Mutations in a minibinder against an archaeal methyltransferase domain

A phenylalanine, flanked in its loop by a proline and a leucine, marks this site on a methyltransferase type 11 domain-containing protein from Candidatus Woesearchaeota. All structures and effects described here are computed, not measured.

The target: MNYYDIIADGYDELYAEEQRDKVRKIKKVLNFIDVKPYFRLLDVGCGSGVSAELFDCDKTGIDPSKELLKRCGFPVVLGVAEDLPFLDDEFDIVISFTAIHNFNNVVKGLKEMRRVGKKWFVFSVLKKSVKFDFIRANIFSLFRVVKEVDVGKDVCFVCDKF

The starting binder, 94 residues long: GVEVRAYRDSRDDDVVIVDLTFDDGSRVTIRLRRSDSSSPLEIYPLRGRDGSSDGPVEITHNRNPRSDSVADDSITVRYPDGSTTTVSELRRRN

Here is the predicted structure of the unmutated complex.
């Protein structure tokens, strides 16, 4: 076990607690969505999959980090948001929590998420990110924003596909 | 085992669809474009089941250089134990 493996373990545990708290707040905002067990969910930038575990439906993840994917409790594809290897309109819900600021191309990643998602899109964006305003502007440009809610360190955007 | 089905997309002649069903019943559907010659796509099955966490399932789109049709391509799936499944003569999804 190397230094980075040890750091990944500790980071994953701290990250998991923060993500669960954020997702609980977001789920309260999403109460009007009747999530069925047969809904398909994609978590883009899923890391170890902690955010998606609070949703009771059929889950798939995608993340560029092999080390984080090893801990995921659902099938995960090694890849990037800018090239999602999924069908158009495949997922009933697409989520991306605290990950969009790390995309190599924010606009291309958002367009790909819009392409593969059928109905609901839930994004959280770190308020401290230097990219926050850019990301927000593009979310409003590419999606119909239904709710915009302050959830602590992030702002959450609940969107559908106009 | 992993069940593998591969088809031509009915709406896009350049696209192959690959359906994977893992032993735990979880499923992943992959869209591969013929014009993309990138490295194999790596998929990590649900961990904590027999064979599901030992390594990735790798999907390779083998382009037939003598044909413009994806129907003449093949899809190779390599499992964590090193064995493979190859699907040829791809049919339309419908």
């Amino acid at each position: 076990m190397n230094y980075y493996d040890i750091i990944a373990d500790g980071y994953d545990e701290l990250y998991a607690e923060e993500q669960r708290d954020k997702v609980r707040k977001i789920k309260k905002v999403l109460n009007f969505i009747d999530v069925k067990p047969y809904f398909r969910l994609l978590d883009v930038g899923c890391g170890s999959g902690v955010s998606a575990e609070l949703f009771d439906c059929d889950k798939t993840g995608i993340d560029p980090s092999k080390e984080l994917l090893k801990r995921c409790g659902f099938p995960v594809v090694l890849g990037v948001a800018e090239d999602l290897p999924f069908l158009d309109d495949e997922f009933d819900i697409v989520i991306s929590f605290t990950a969009i600021h790390n995309f190599n191309n924010v606009v291309k990643g958002l367009k790909e998420m819009r392409r593969v998602g059928k109905k609901w899109f839930v994004f959280s964006v770190l308020k401290k990110s230097v990219k926050f305003d850019f990301i927000r502007a593009n979310i409003f440009s590419l999606f119909r924003v239904v709710k915009e809610v302050d959830v602590g360190k992030d702002v959450c955007f609940v969107c559908d596909k106009f | 085992g992993v069940e593998v089905r591969a088809y031509r997309d009915s709406r896009d002649d350049d696209v192959v669809i690959v359906d994977l069903t893992f032993d735990d019943g979880s499923r992943v559907t992959i869209r591969l474009r013929r014009s993309d010659s990138s490295s194999p796509l790596e998929i990590y099955p649900l961990r904590g089941r027999d064979g599901s966490s030992d390594g990735p399932v790798e999907i390779t789109h083998n382009r037939n250089p003598r044909s413009d049709s994806v129907a003449d391509d093949s899809i190779t799936v390599r499992y964590p134990d090193g064995s493979t499944t190859t699907v040829s003569e791809l049919r339309r999804r419908n």

That phenylalanine is the target's Phe86, and beside its loop runs a strand comprising Val76, Val77 and Leu78. Every mutation is in the binder. Each variant is made from and compared with the reference, the best design so far, which is initially the starting binder.

1. What happens with glutamine in place of Leu41, a strand 4 residue lying against target Val77 and Pro85? Computed binding is about the same, and the reference stands. Glutamine keeps those contacts and hydrogen-bonds to the backbone of target Leu78, a gain perhaps offset by the cost of taking a polar group out of water.

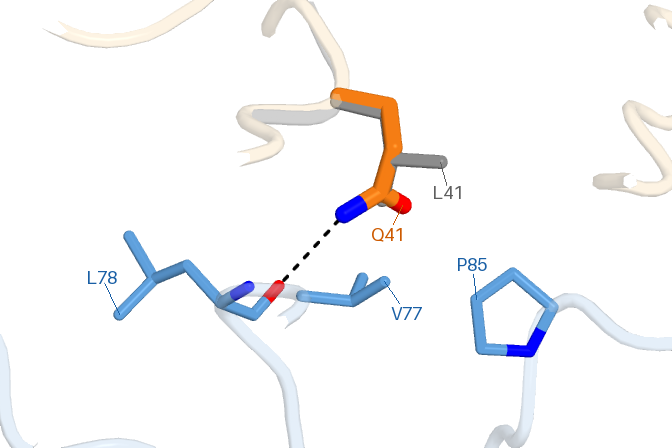
Glutamine (orange) in place of binder Leu41 (gray), with target Val77, Leu78 and Pro85 in blue. In every panel, a dashed line is a polar contact in that particular model; the discussion ignores those that don't recur across predictions.

2. Arg31, on strand 3, forms a backbone hydrogen bond with target Pro85 and rests on Phe86 and Leu87, close to the like charge of target Arg115. How does alanine fare there? The mutation is computed to be strongly unfavorable, and no reliable complex emerges. Losing the long side chain's packing probably outweighs any relief from repulsion.

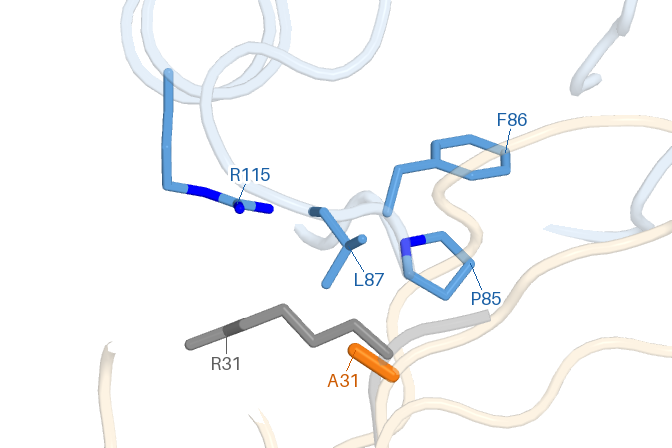
Alanine in place of Arg31, overlaid on the reference pose, with target Pro85, Phe86, Leu87 and Arg115.

3. What about isoleucine in place of Tyr44, whose backbone on strand 4 hydrogen-bonds with target Val76? Computed binding goes down sharply, and the binder's placement becomes uncertain. Isoleucine generally suits strands and could make the same backbone bond, so the ring may contribute something that this contact does not reveal.

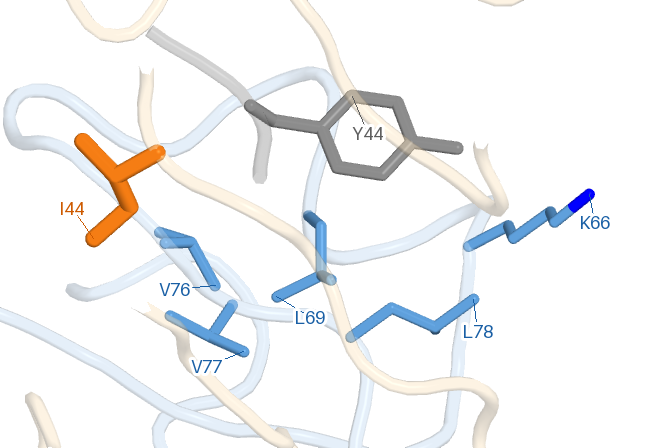
Isoleucine in place of Tyr44, overlaid on the reference pose, with target Leu69, Val76 and Leu78.

4. Glu42, on strand 4, has a salt bridge to target Lys66 and meets Leu78 through packing and a backbone hydrogen bond; Arg47, in a loop, has no consistent partner. What follows from leucine in place of Glu42 together with tyrosine in place of Arg47? The calculation shows no real preference, so neither is kept. Leucine loses the salt bridge but retains the Leu78 contacts, while tyrosine only grazes target Gly73. The bridge seems dispensable, although the mutations could mask each other.

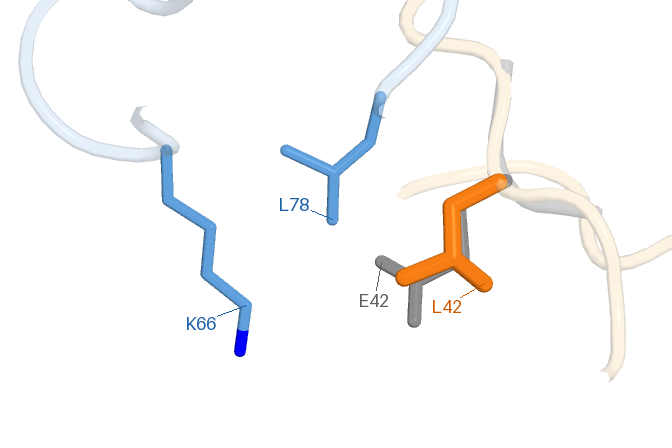
Leucine in place of Glu42, with target Lys66 and Leu78.

5. What does glutamate do in place of Arg47, the loop residue without a regular target contact? It is predicted to impair binding severely, leaving no dependable binding mode. The contacts do not explain this, and simple repulsion is unlikely, since the target's nearby Lys70 and Arg71 are positive.

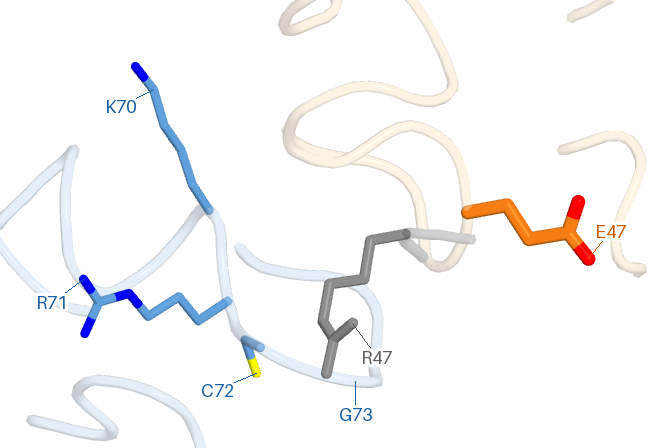
Glutamate in place of Arg47, with target Lys70, Arg71, Cys72 and Gly73.

6. How does lysine serve in place of Tyr44, the backbone partner of target Val76? The calculation heavily disfavors it and cannot place the binder with confidence. A flexible, charged chain may be a poor substitute for a broad ring beside the target's hydrophobic Leu69 and Val76.

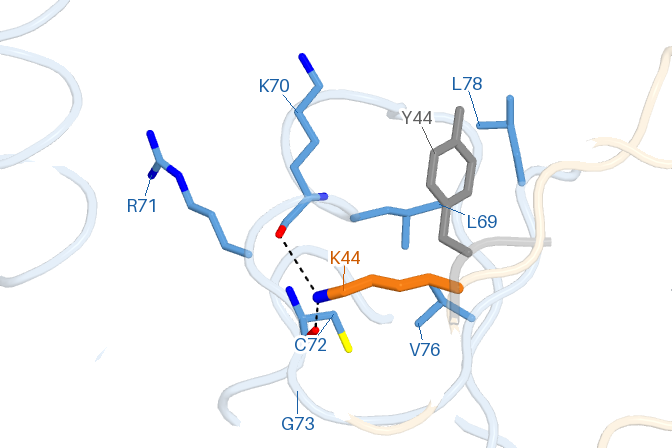
Lysine in place of Tyr44, with target Leu69, Lys70, Val76 and Leu78.

7. And aspartate in place of Tyr44, at the same backbone link to target Val76? Computed binding falls steeply, with no trustworthy complex. Aspartate is short and tends to destabilize strands, but since either charge gives this result, the missing ring is the likelier common cause.

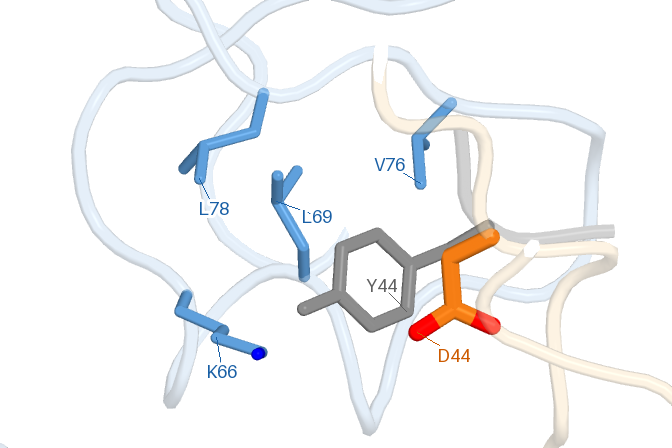
Aspartate in place of Tyr44, with target Lys66, Leu69, Val76 and Leu78.

8. What of methionine in place of Tyr44, still opposite target Val76? This too is computed to be very unfavorable, and the binder finds no settled position. Neither branched nor flexible hydrophobic chains stand in for tyrosine, which suggests that its shape or hydroxyl matters. No other aromatic residue is tested here.

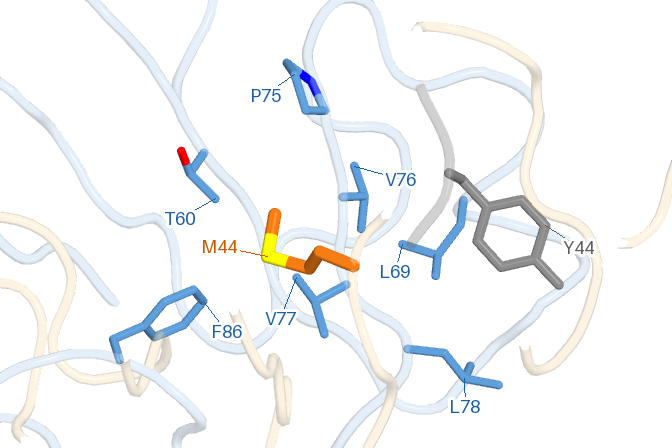
Methionine in place of Tyr44, overlaid on the reference pose, with target Leu69, Val76 and Leu78.

9. On strand 3, Ile30 lightly brushes target Val77, Pro85 and Phe86, while Arg31 bonds to the Pro85 backbone and lies on Phe86 and Leu87. What comes of asparagine in place of Ile30 with phenylalanine in place of Arg31? The pair is predicted to impair binding greatly, and the docking is unreliable. A polar group facing a hydrophobic patch could be responsible, as could the loss of arginine; this variant cannot separate them.

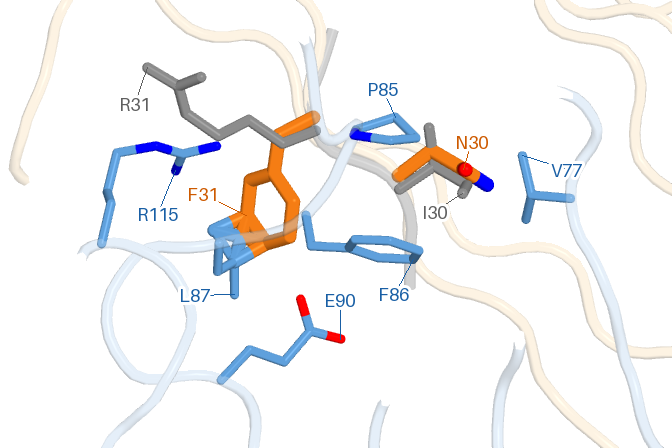
Asparagine in place of Ile30 and phenylalanine in place of Arg31, with target Val77, Pro85, Phe86 and Leu87.

10. What is the effect of arginine in place of Leu41, which sits against target Val77 and Pro85? Computed binding barely moves, and the reference is retained. Arginine stays on Pro85, gives up Val77 and forms a salt bridge with target Asp83. As with glutamine, a long side chain appears able to add a polar contact without net benefit.

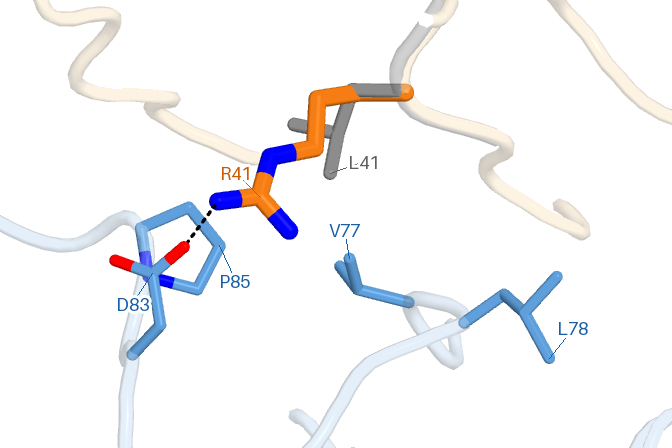
Arginine in place of Leu41, with target Val77, Asp83 and Pro85.

11. Val28, on strand 3, nestles against target Pro75. How is asparagine received in its place? It is strongly disfavored by the calculation, which yields no convincing complex. The proline ring offers an amide no hydrogen-bonding partner, and asparagine probably supports the binder's strand less well than valine does.

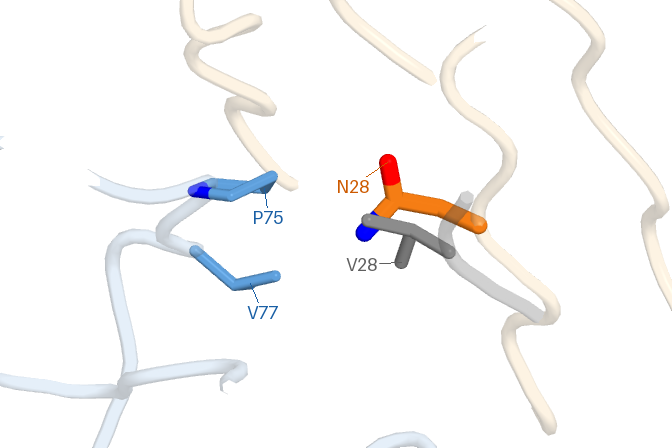
Asparagine in place of Val28, with target Pro75 and Val77.

12. Thr29, on strand 3, touches target Leu87, and Glu42 engages target Lys66 and Leu78. What results from arginine in place of Thr29 with leucine in place of Glu42? Computed binding goes up, and both mutations enter the new reference. Arginine keeps Leu87 and reaches target Glu90, while leucine holds Leu78 without the Lys66 salt bridge. A positive side chain near Glu90 is a plausible benefit, but neither mutation is tested alone.

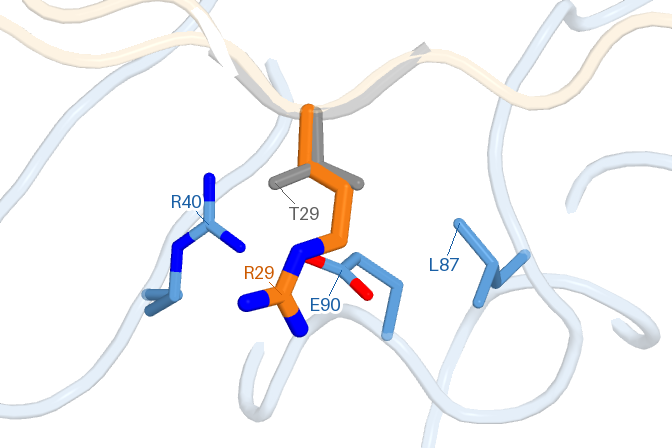
Arginine in place of Thr29, with target Arg40, Leu87 and Glu90.

13. In this reference, Ile30 leans on target Phe86. What does valine do in its place? The mutation is computed to be favorable and is carried forward. Valine touches the same ring, so the contacts leave the gain unexplained; a slightly smaller side chain that remains hydrophobic may simply fit more comfortably.

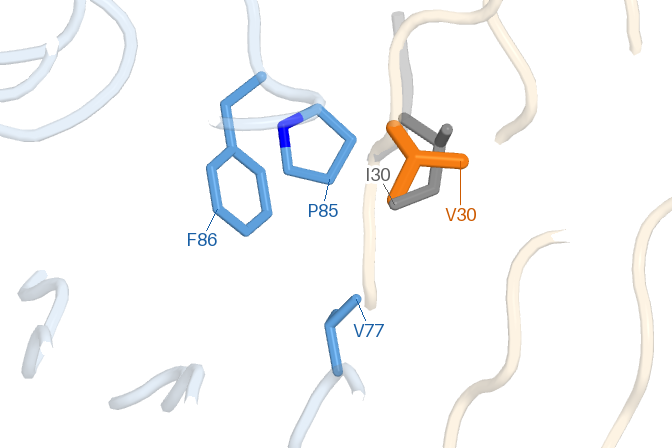
Valine in place of Ile30, with target Val77, Pro85 and Phe86.

14. How about methionine in place of Ser26, a strand 3 residue adjoining target Pro75? Computed binding drops a long way, and the reference is unchanged. Methionine still contacts Pro75, so no lost partner accounts for the drop. There may be room here only for a small residue.

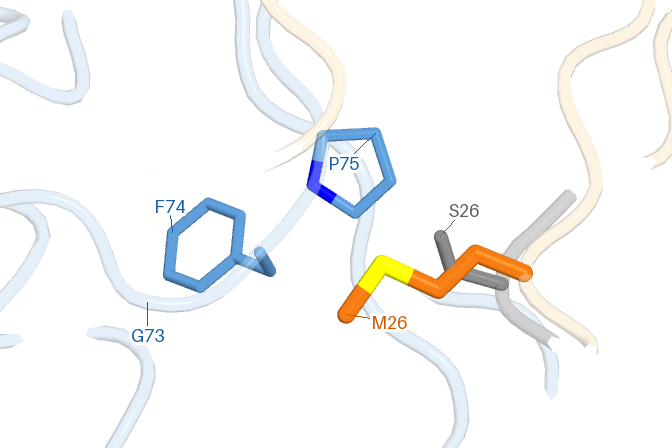
Methionine in place of Ser26, with target Gly73, Phe74 and Pro75.

15. Arg29 now lies along target Leu87 and Glu90, forming a salt bridge with the latter, while Leu41 covers target Val77 and Pro85. What happens with tyrosine in place of Arg29 and threonine in place of Leu41? The combination is computed to be highly unfavorable, with no well-defined complex. Tyrosine cannot form the salt bridge, and threonine is shorter than the residues tolerated at position 41; either or both could be the cause.

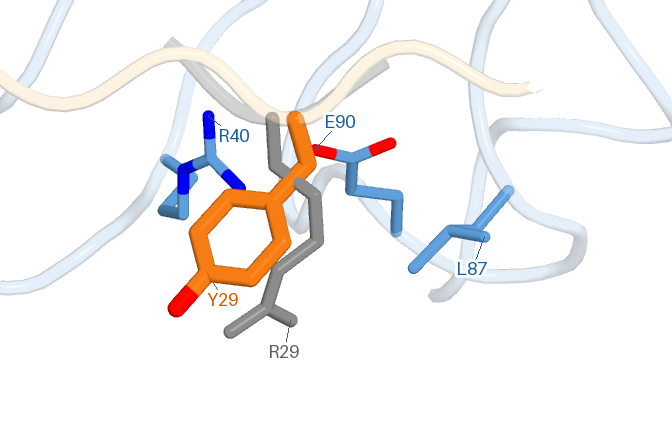
Tyrosine in place of Arg29, with target Arg40, Leu87 and Glu90.

16. What follows from lysine in place of Leu46, a loop residue resting on target Gly73? It is predicted to improve binding and joins the reference. Lysine lies against both Gly73 and Phe74. The neighboring binder Arg47 now packs against target Arg71 and hydrogen-bonds to the backbones of Arg71 and Cys72, although Arg29 loses Leu87. The gain may therefore come from the whole loop settling closer to the target.

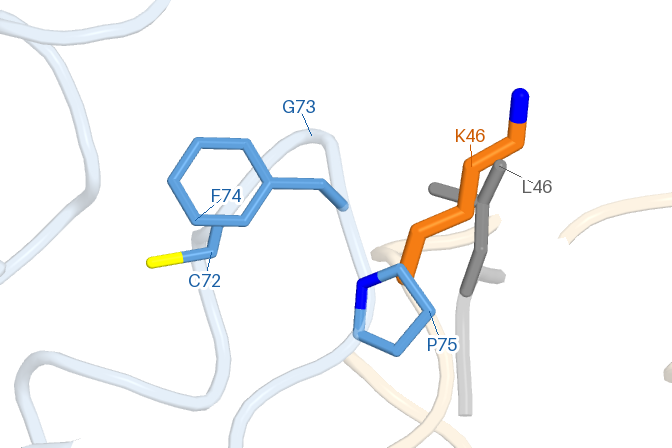
Lysine in place of Leu46, with target Cys72, Gly73, Phe74 and Pro75.

The best design thus carries Arg29, Val30, Leu42 and Lys46. Its computed binding is far better than that of the starting binder, and its interface is predicted with confidence.

Its sequence: GVEVRAYRDSRDDDVVIVDLTFDDGSRVRVRLRRSDSSSPLLIYPKRGRDGSSDGPVEITHNRNPRSDSVADDSITVRYPDGSTTTVSELRRRN

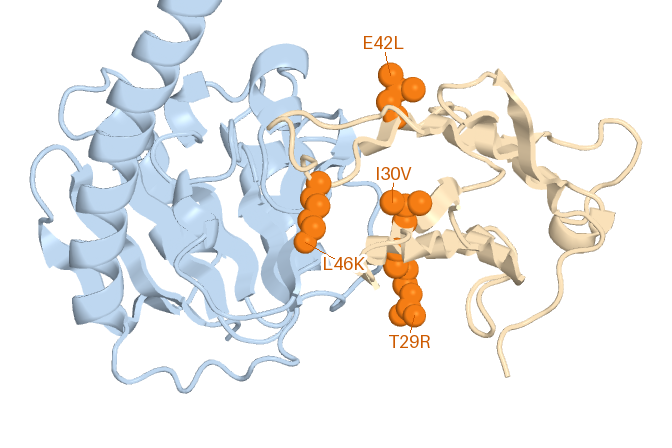
The final complex, with the target pale blue, the binder pale orange and the side chains that differ from the start as orange spheres.

What does this target want from a binder? The predictions favor a strand paired with its own, through backbone hydrogen bonds from binder positions 42 and 44 to target Leu78 and Val76. Position 44 calls for tyrosine, which in the final model also lies against target Leu69 and Lys70. Position 42 can be leucine, and position 41 accepts long side chains, whether nonpolar, polar or positive.

On the neighboring strand, the predictions favor a small residue at 26 and valine at 28 against target Pro75, valine at 30 against Phe86, and arginine at 31 across Phe86 and Leu87. Arginine at 29 pairs with target Glu90, though its separate contribution is unknown. In the binder's loop, lysine at 46 and arginine at 47 suit the target's stretch from Arg71 to Phe74.

The calculations argue against trading Tyr44 for an aliphatic or charged residue, cutting Arg31 back to alanine, or placing methionine at 26, asparagine at 28 or glutamate at 47.